Engineer: The target is a xylose isomerase-like TIM barrel domain-containing protein from Staphylococcus.

Target sequence: MTINFGCQGSTWVLDYDEKADKMDQVIHDIANAGLTGVDVQINLLGKYEKSPQLLKEALDKNNLQLAALTVPHAFVGGHASDSEKEIDDYFFNYLKHFPGAIMNVPSRSGKNRDNLLQRQKEIITGANELAKRAYEEHGITTSLHPISYETSYWKFEEDYKVLFNGLDGGYMGYTPDAGHIAMGGMNPSKVFEDAISLIKHVHYKDVANQSEWKNMGAGDIDFSKCTQILKDNDYNGWIMLEDEIGEAHANTTQVIKDLGNYVQNHLQPIIDDK

Starting minibinder: MDLAEAMIRMAVEAVKDDTDPGDDLTREELLELFKDFLKDGDFFYDGGKEYDNDDDVFELFDSLYNQ

The two are predicted to dock like this:
Amino acid sequence: MTINFGCQGSTWVLDYDEKADKMDQVIHDIANAGLTGVDVQINLLGKYEKSPQLLKEALDKNNLQLAALTVPHAFVGGHASDSEKEIDDYFFNYLKHFPGAIMNVPSRSGKNRDNLLQRQKEIITGANELAKRAYEEHGITTSLHPISYETSYWKFEEDYKVLFNGLDGGYMGYTPDAGHIAMGGMNPSKVFEDAISLIKHVHYKDVANQSEWKNMGAGDIDFSKCTQILKDNDYNGWIMLEDEIGEAHANTTQVIKDLGNYVQNHLQPIIDDK
Amino acid sequence: MDLAEAMIRMAVEAVKDDTDPGDDLTREELLELFKDFLKDGDFFYDGGKEYDNDDDVFELFDSLYNQ
């Protein structure tokens, strides 16, 4: 049992008006960086959206695994909508081709934070219902990923307390993103320690001064401590690296190579140490 | 399933949840809320074949939002 490293697809496509026909580049860049996992948003799949067998072949050829599909949900009214259920059912069947892959569920923001507790409870209710259905009907693990944008329902420490109290840990997991945690004014290693029993998937992005996105290694997040906490608690899953800075978009292949070097030099030795 | 259409419909539900009926939002304000939802979802919209430009995406969004 071990921790494995990969990349999340957001680094390749940071802008909503770009074509998402980059899946072959994602696969080759991750493999050439010496990483082994792919976490990708469903809309980035391109030609692979309708052929999980072709995706499996492409990943296998490059010695990669699908670590997660990232599937957005709004959970309006505390339930998945008809459109969300259609998306969910399609990708539950898709994921049968990738045993052990996680459905990663990013959270949402609102226009503002009005009615915060009610909206937080609705999202939790919907997430727990999704998680139960995914697990009981398909054997699929789901994991909720908070974000730190200005009007997120899940930015600050008090929001995280509501989340951790509400998630049904027998079903819905938690995906910490160390960068989003820091941007919310929290200490990532403390959140990892406090929430360790809920963690089913992990994202790493770097931040300085709890306010500035940085290239991996240029911020001040203690990823070594976060990784040590995961190892010491027998976490047996993925860590997905990302780069939030727009310059990564302009030179993505080199940025991914730098992420692979960061893992090899700073994180993999922690995993390998007995 | 048309994934692009399903995602647009999901985004419409989120935007409706964020707005009051009396807000009188402009097209540009609605489009910004739609884009904010997609960014919050940590995903990117490519429009698919049928919806491969902003005018087509907004036309579908506007139609669904006003139902």

All structures here are computed, so every effect on binding is a prediction rather than a measurement.

The first trial is D18E. Binder D18 forms a salt bridge with target R108 and lies against G110 and K111. What happens to binding?

Analyst: Predicted binding stays about level, so D18 remains. The longer glutamate also reaches target R119 and Y153, but binder D40 loses its hydrogen bonds to target S109, which may offset the gain.

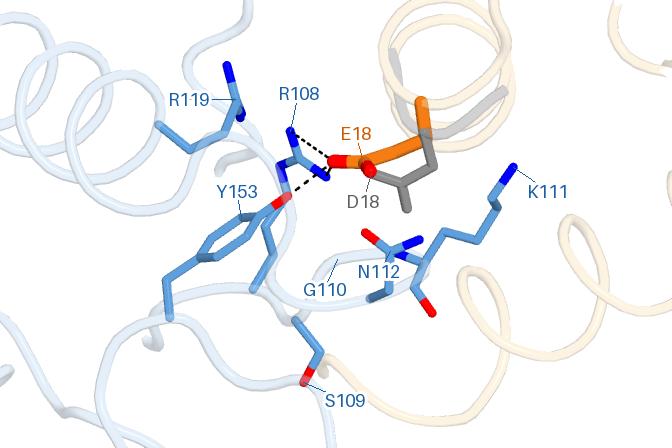
D18E near target R108, K111, R119 and Y153, with the old side chain gray, the new one orange and target residues blue. Only one of the repeated predictions is pictured each time, with dashes for its possible hydrogen bonds; a bond that most other predictions lack is treated as absent in the text.

Engineer: Next come L3I and Y45R. Binder L3 packs against target I42, E49 and F91, while Y45 grazes target Y16. Does the pair favour binding?

Analyst: It is predicted to disfavour binding and is dropped. Isoleucine keeps the same partners, and arginine gains a salt bridge to target E244, while binder D40 leaves target I147. Neither substitution can be blamed individually.

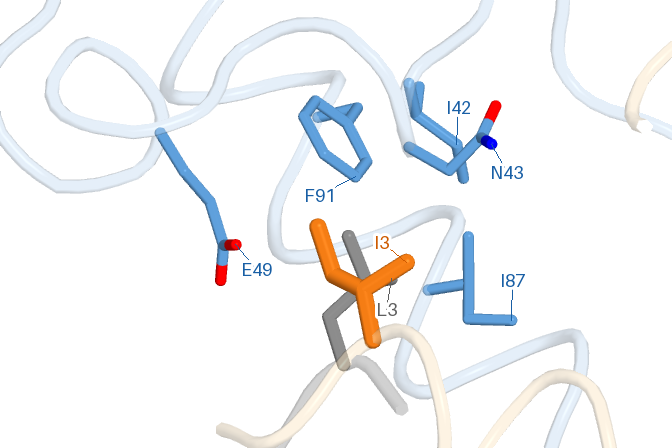
L3I beside target I42, E49 and F91.

Engineer: How does D42S affect the bound state? Binder D42 makes a backbone hydrogen bond to target Q41 and sits near the like charge of E242.

Analyst: The modelled bound state is essentially unaltered, so D42 stays. Serine rests against target Q41, and relief from repulsion may balance the lost hydrogen bond.

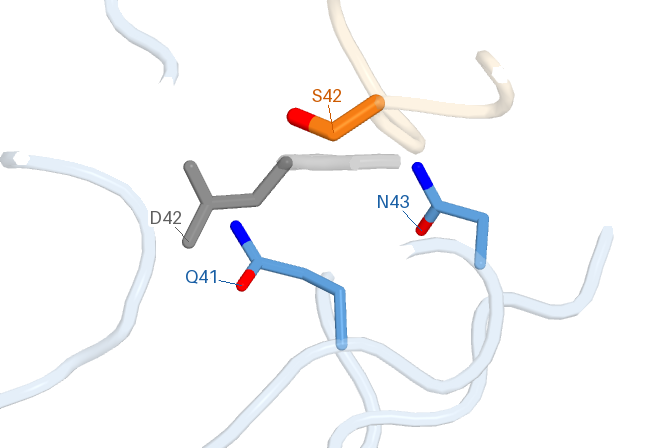
D42S near target Q41 and N43, with the old binder overlaid on the new pose.

Engineer: What about F44Y with D46Q? Binder F44 lies along target V13 through Y16 and hydrogen-bonds through its backbone to N43. D46 brushes target E18 and N43.

Analyst: Binding is expected to stay level, and neither is kept. The tyrosine only skims target N43, and the glutamine skims target D17. The contacts do not explain why losing that packing costs so little.

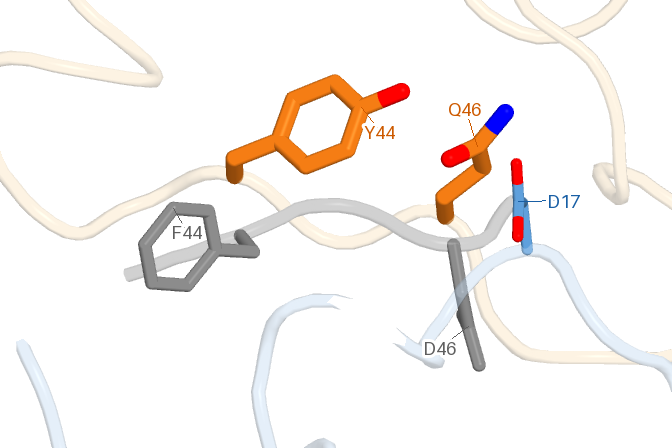
F44Y and D46Q with target D17, the old binder overlaid on the new pose.

Engineer: Binder D40 packs against target R108, S109 and I147 and hydrogen-bonds to S109. Does D40N help or hurt?

Analyst: It does neither in the prediction, so D40 stays. Asparagine makes a backbone hydrogen bond with target S109 and meets Y149, suggesting the negative charge is dispensable here.

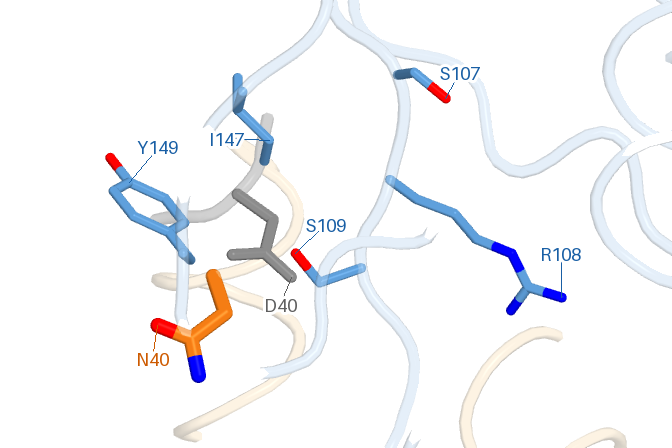
D40N among target R108, S109, I147 and Y149.

Engineer: K35R and L38E change two binder residues with no lasting target contact. What is the impact?

Analyst: The predicted complex is about as stable, and the pair is left behind. Neither new side chain engages the target, which probably explains the indifference.

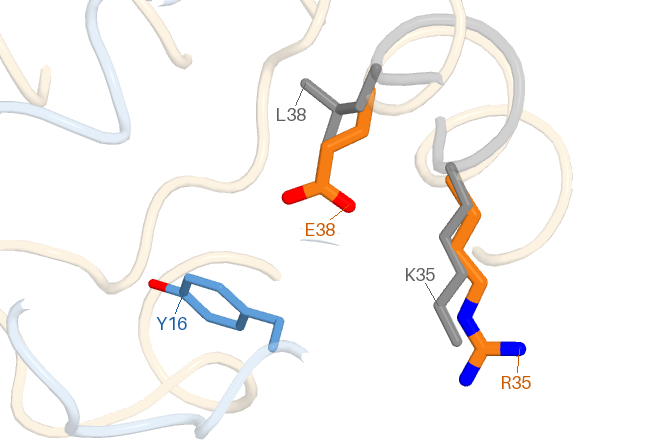
K35R and L38E with target Y16.

Engineer: Binder K39 rests against target Y149. What happens with K39R?

Analyst: Predicted binding improves, making this the best design so far. Arginine keeps the positive charge but only grazes target Y149, so the contacts leave the gain unexplained.

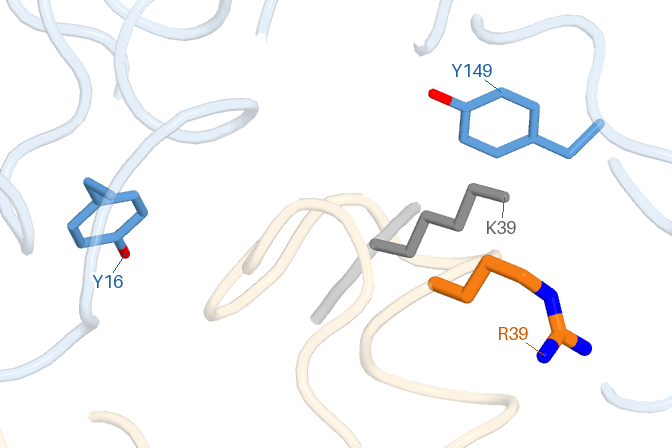
K39R with target Y16 and Y149.

Engineer: With R39 in place, does G41M favour binding? Binder G41 has no steady partner.

Analyst: It makes little predicted difference and is not kept. Methionine reaches target P72 and H73, and binder D42 hydrogen-bonds to target Q41, but these additions bring no clear benefit.

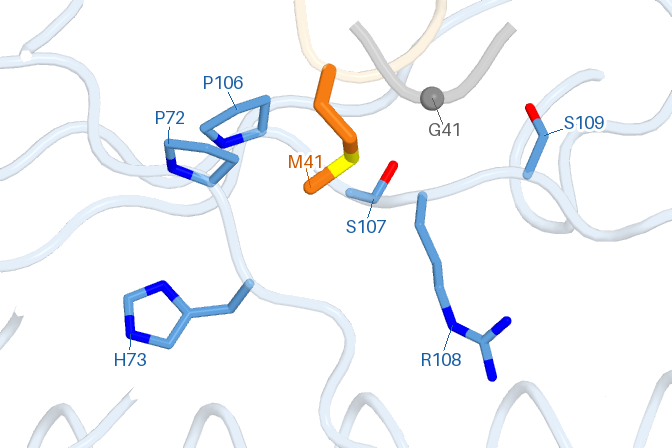
G41M near target P72 and H73.

Engineer: In the best design so far, binder F44 only brushes target N43. How would you characterise F44E?

Analyst: The computed bound state is about as stable, so F44 stays. Glutamate brushes the same residue, and the ring presumably has little packing to lose in this pose.

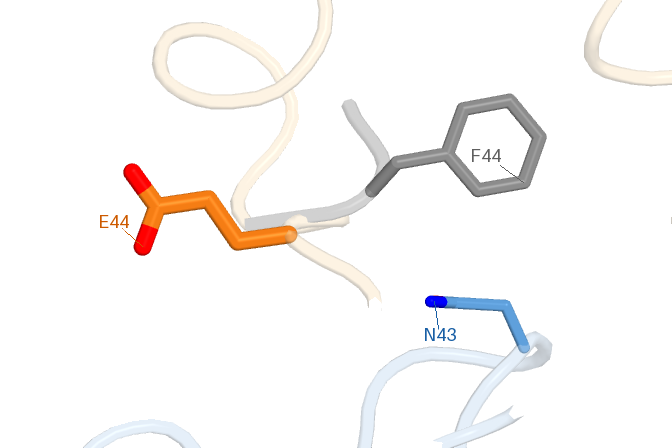
F44E beside target N43.

Engineer: What happens with D42S on this background, where binder D42 has only a glancing contact with target Q41?

Analyst: Predicted binding deteriorates, and D42 is retained. Serine grazes target N43, while binder D18 gains a salt bridge to target R119. These contacts do not explain the decline.

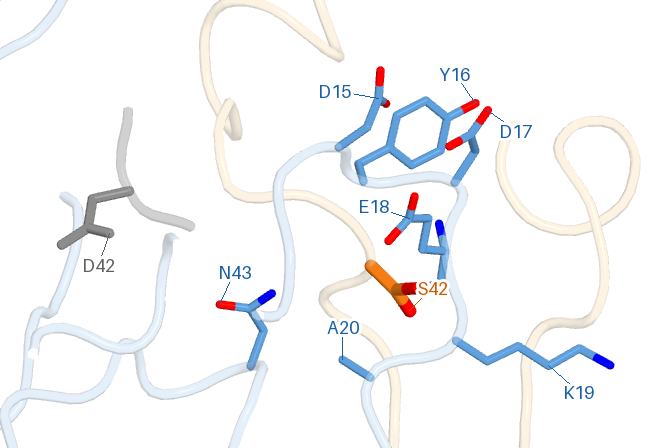
D42S with target N43 and D15 through A20, the old binder overlaid on the new pose.

Engineer: Now D18E and G41M come together. Binder D18 pairs with target R108 and touches G110 and K111, while G41 has no stable contact. Is the combination favourable?

Analyst: It is predicted to favour binding and becomes the best design so far. Binder E18 bridges target R108 and R119 and hydrogen-bonds to Y153, while M41 packs against target P72 and A74. The pose shifts, and binder R39 pairs with target D15. Each substitution was neutral alone, though D18E was tested before K39R, so the gain may depend on the combination.

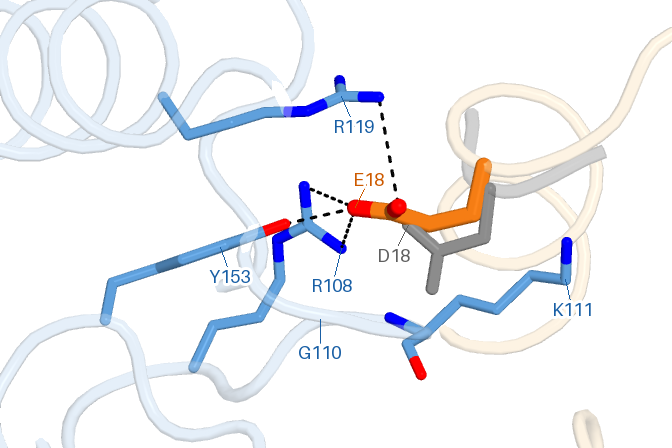
D18E among target R108, G110, K111, R119 and Y153.

Engineer: Binder L3 now touches target I42, N43, E49, I87 and F91. What does L3G do to the bound state?

Analyst: It destabilises the modelled complex, so L3 stays. Glycine barely reaches target I42, N43 and E49, and the pose moves. The likely costs are lost hydrophobic packing and glycine's weak tendency to form a helix.

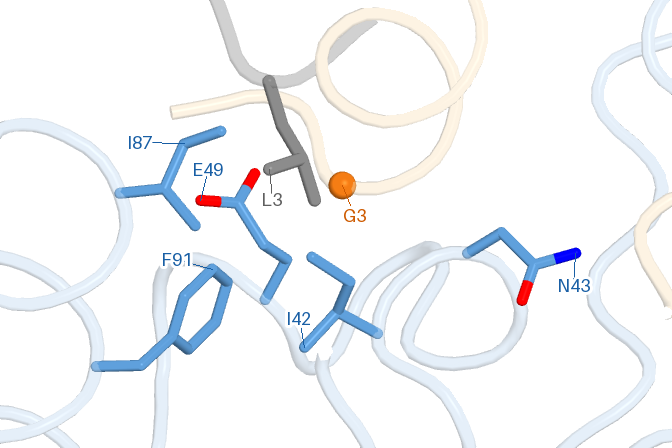
L3G with target I42, N43, E49, I87 and F91.

Engineer: What about I8V with F44E? Binder I8 has no regular target contact, while F44 now packs against target V13, D15, Y16, A20, Q41 and N43.

Analyst: Binding is expected to deteriorate, and both are dropped. Valine makes no steady contact, glutamate retains only target V13, and binder R39 loses its salt bridge to target D15. Lost ring packing is a plausible cause, but this trial cannot separate the substitutions.

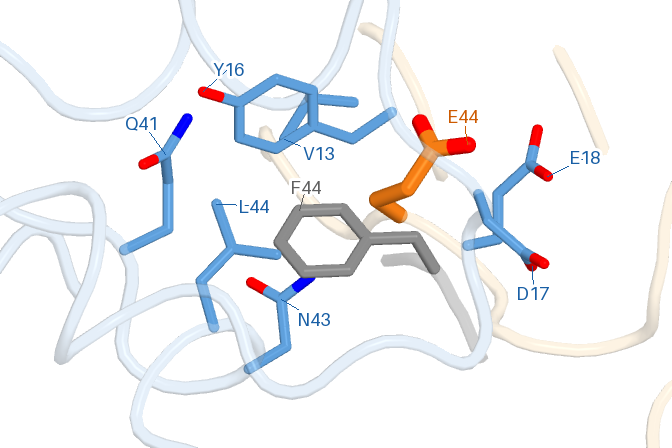
F44E near target V13, Y16, Q41 and N43.

Engineer: Binder M10 lies against target P72, H73 and E84. Does M10V favour binding?

Analyst: It does in the prediction, giving a new best design so far. Valine packs against target S83 and E84, and binder D42 now reaches target P72. The smaller side chain may let the binder settle more comfortably, although some contacts from binder D40 and M41 disappear.

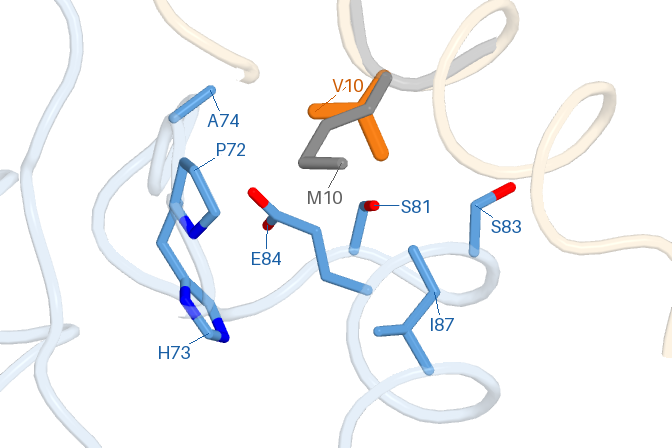
M10V among target P72, H73, S83 and E84.

Engineer: With V10 in place, binder F44 touches target V13, Y16 and N43, with a backbone hydrogen bond to N43. What is the impact of F44E alone?

Analyst: The predicted bound state is destabilised, so F44 remains. Glutamate keeps only target V13, and binder Y45 loses its backbone bond to target Y16. The ring seems to help seat this loop in the present pose, though its packing appeared dispensable earlier.

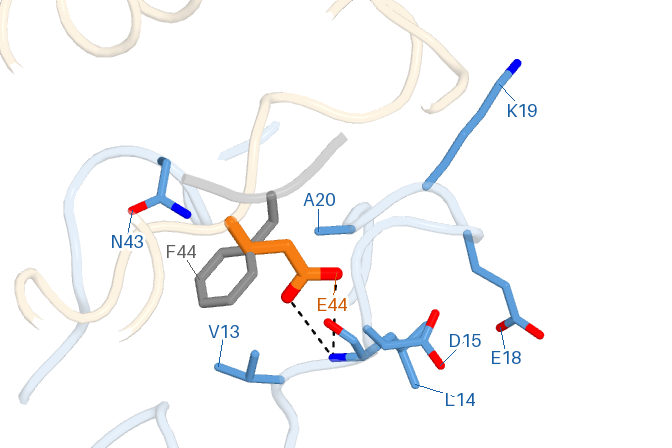
F44E near target V13, D15 and N43.

Engineer: Binder Y45 makes backbone hydrogen bonds with target Y16, E18 and A20 and packs against Y16, D17 and K19. What happens with Y45V?

Analyst: Predicted binding weakens, and Y45 stays. Valine holds no steady contact, and binder F44 loses its hydrogen bond to target N43. The large ring probably holds the backbone where it can pair with the target's loop.

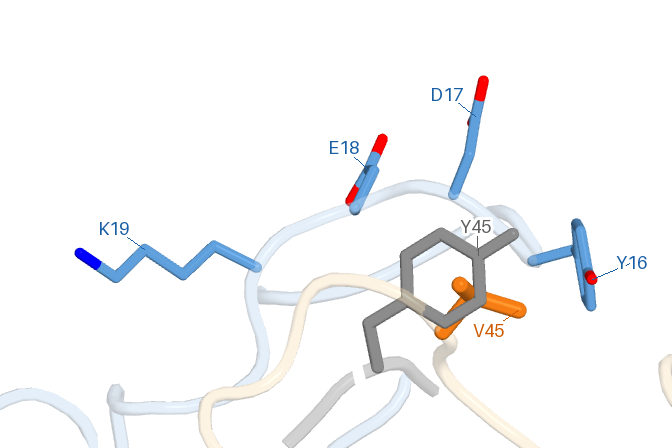
Y45V beside target Y16, D17, E18 and K19.

Engineer: Do D40S and F43L favour binding? Binder D40 packs against target R108 and hydrogen-bonds to the S109 backbone, while F43 skims target Y16 and N43.

Analyst: They are predicted to disfavour it strongly and are discarded. Serine keeps that hydrogen bond but trades target R108 for packing against S109 and Y149, and leucine meets target N43 and P72. Binder F44 loses its packing on target Y16 and its bond to N43. A disturbed loop may be responsible, but neither substitution is isolated.

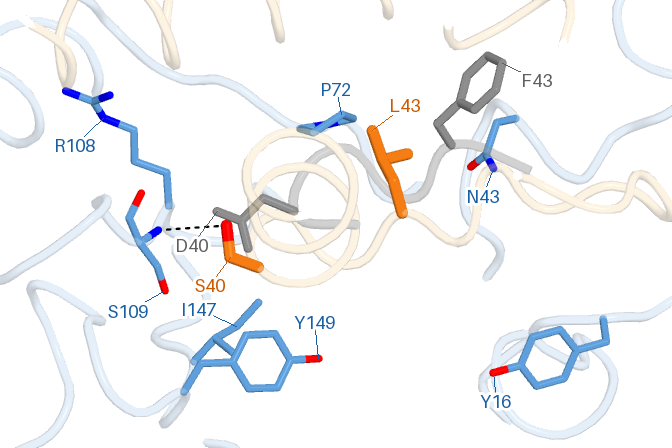
D40S and F43L with target Y16, N43, P72, R108, S109 and Y149.

Engineer: Which design is best overall?

Analyst: The one carrying M10V, D18E, K39R and G41M. Its predicted binding is far better than the starting design's, and its interface is modelled with confidence.

Final sequence: MDLAEAMIRVAVEAVKDETDPGDDLTREELLELFKDFLRDMDFFYDGGKEYDNDDDVFELFDSLYNQ

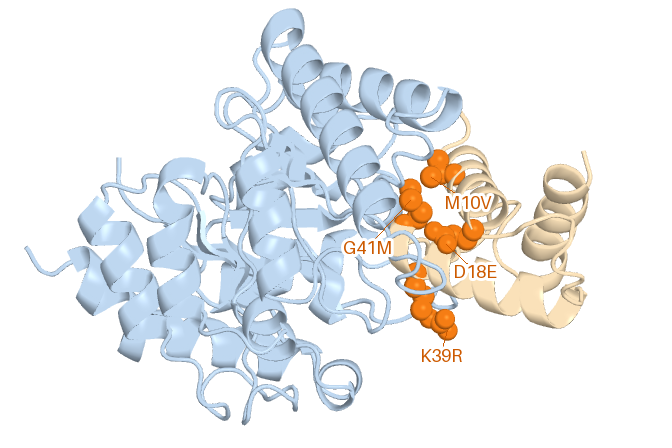
The final complex, with the target pale blue, the binder pale orange and the side chains that differ from the start as orange spheres.

Engineer: What does this target want from a binder?

Analyst: The predictions favour a first helix with leucine at binder position 3, against target I42, I87 and F91, and a compact valine at 10, beside target S83 and E84. Acidic side chains at binder 17 and 18 meet target R108 and R119, although 17 is never varied.

In the second helix, they favour arginine at 39, for unclear reasons, and methionine at 41 against target P72, which helps only in company with E18. Binder position 40 hydrogen-bonds to target S109 and, on the starting design, tolerates asparagine as well as aspartate.

In the following loop, they favour keeping binder D42, with aromatic rings at 44 and 45 along the target's V13 to A20 stretch. They argue against glycine at 3, serine at 42, glutamate in place of a well-packed F44, valine at 45, the L3I and Y45R pair, and especially D40S with F43L. A substitution that looks harmless in one modelled pose can be costly in another.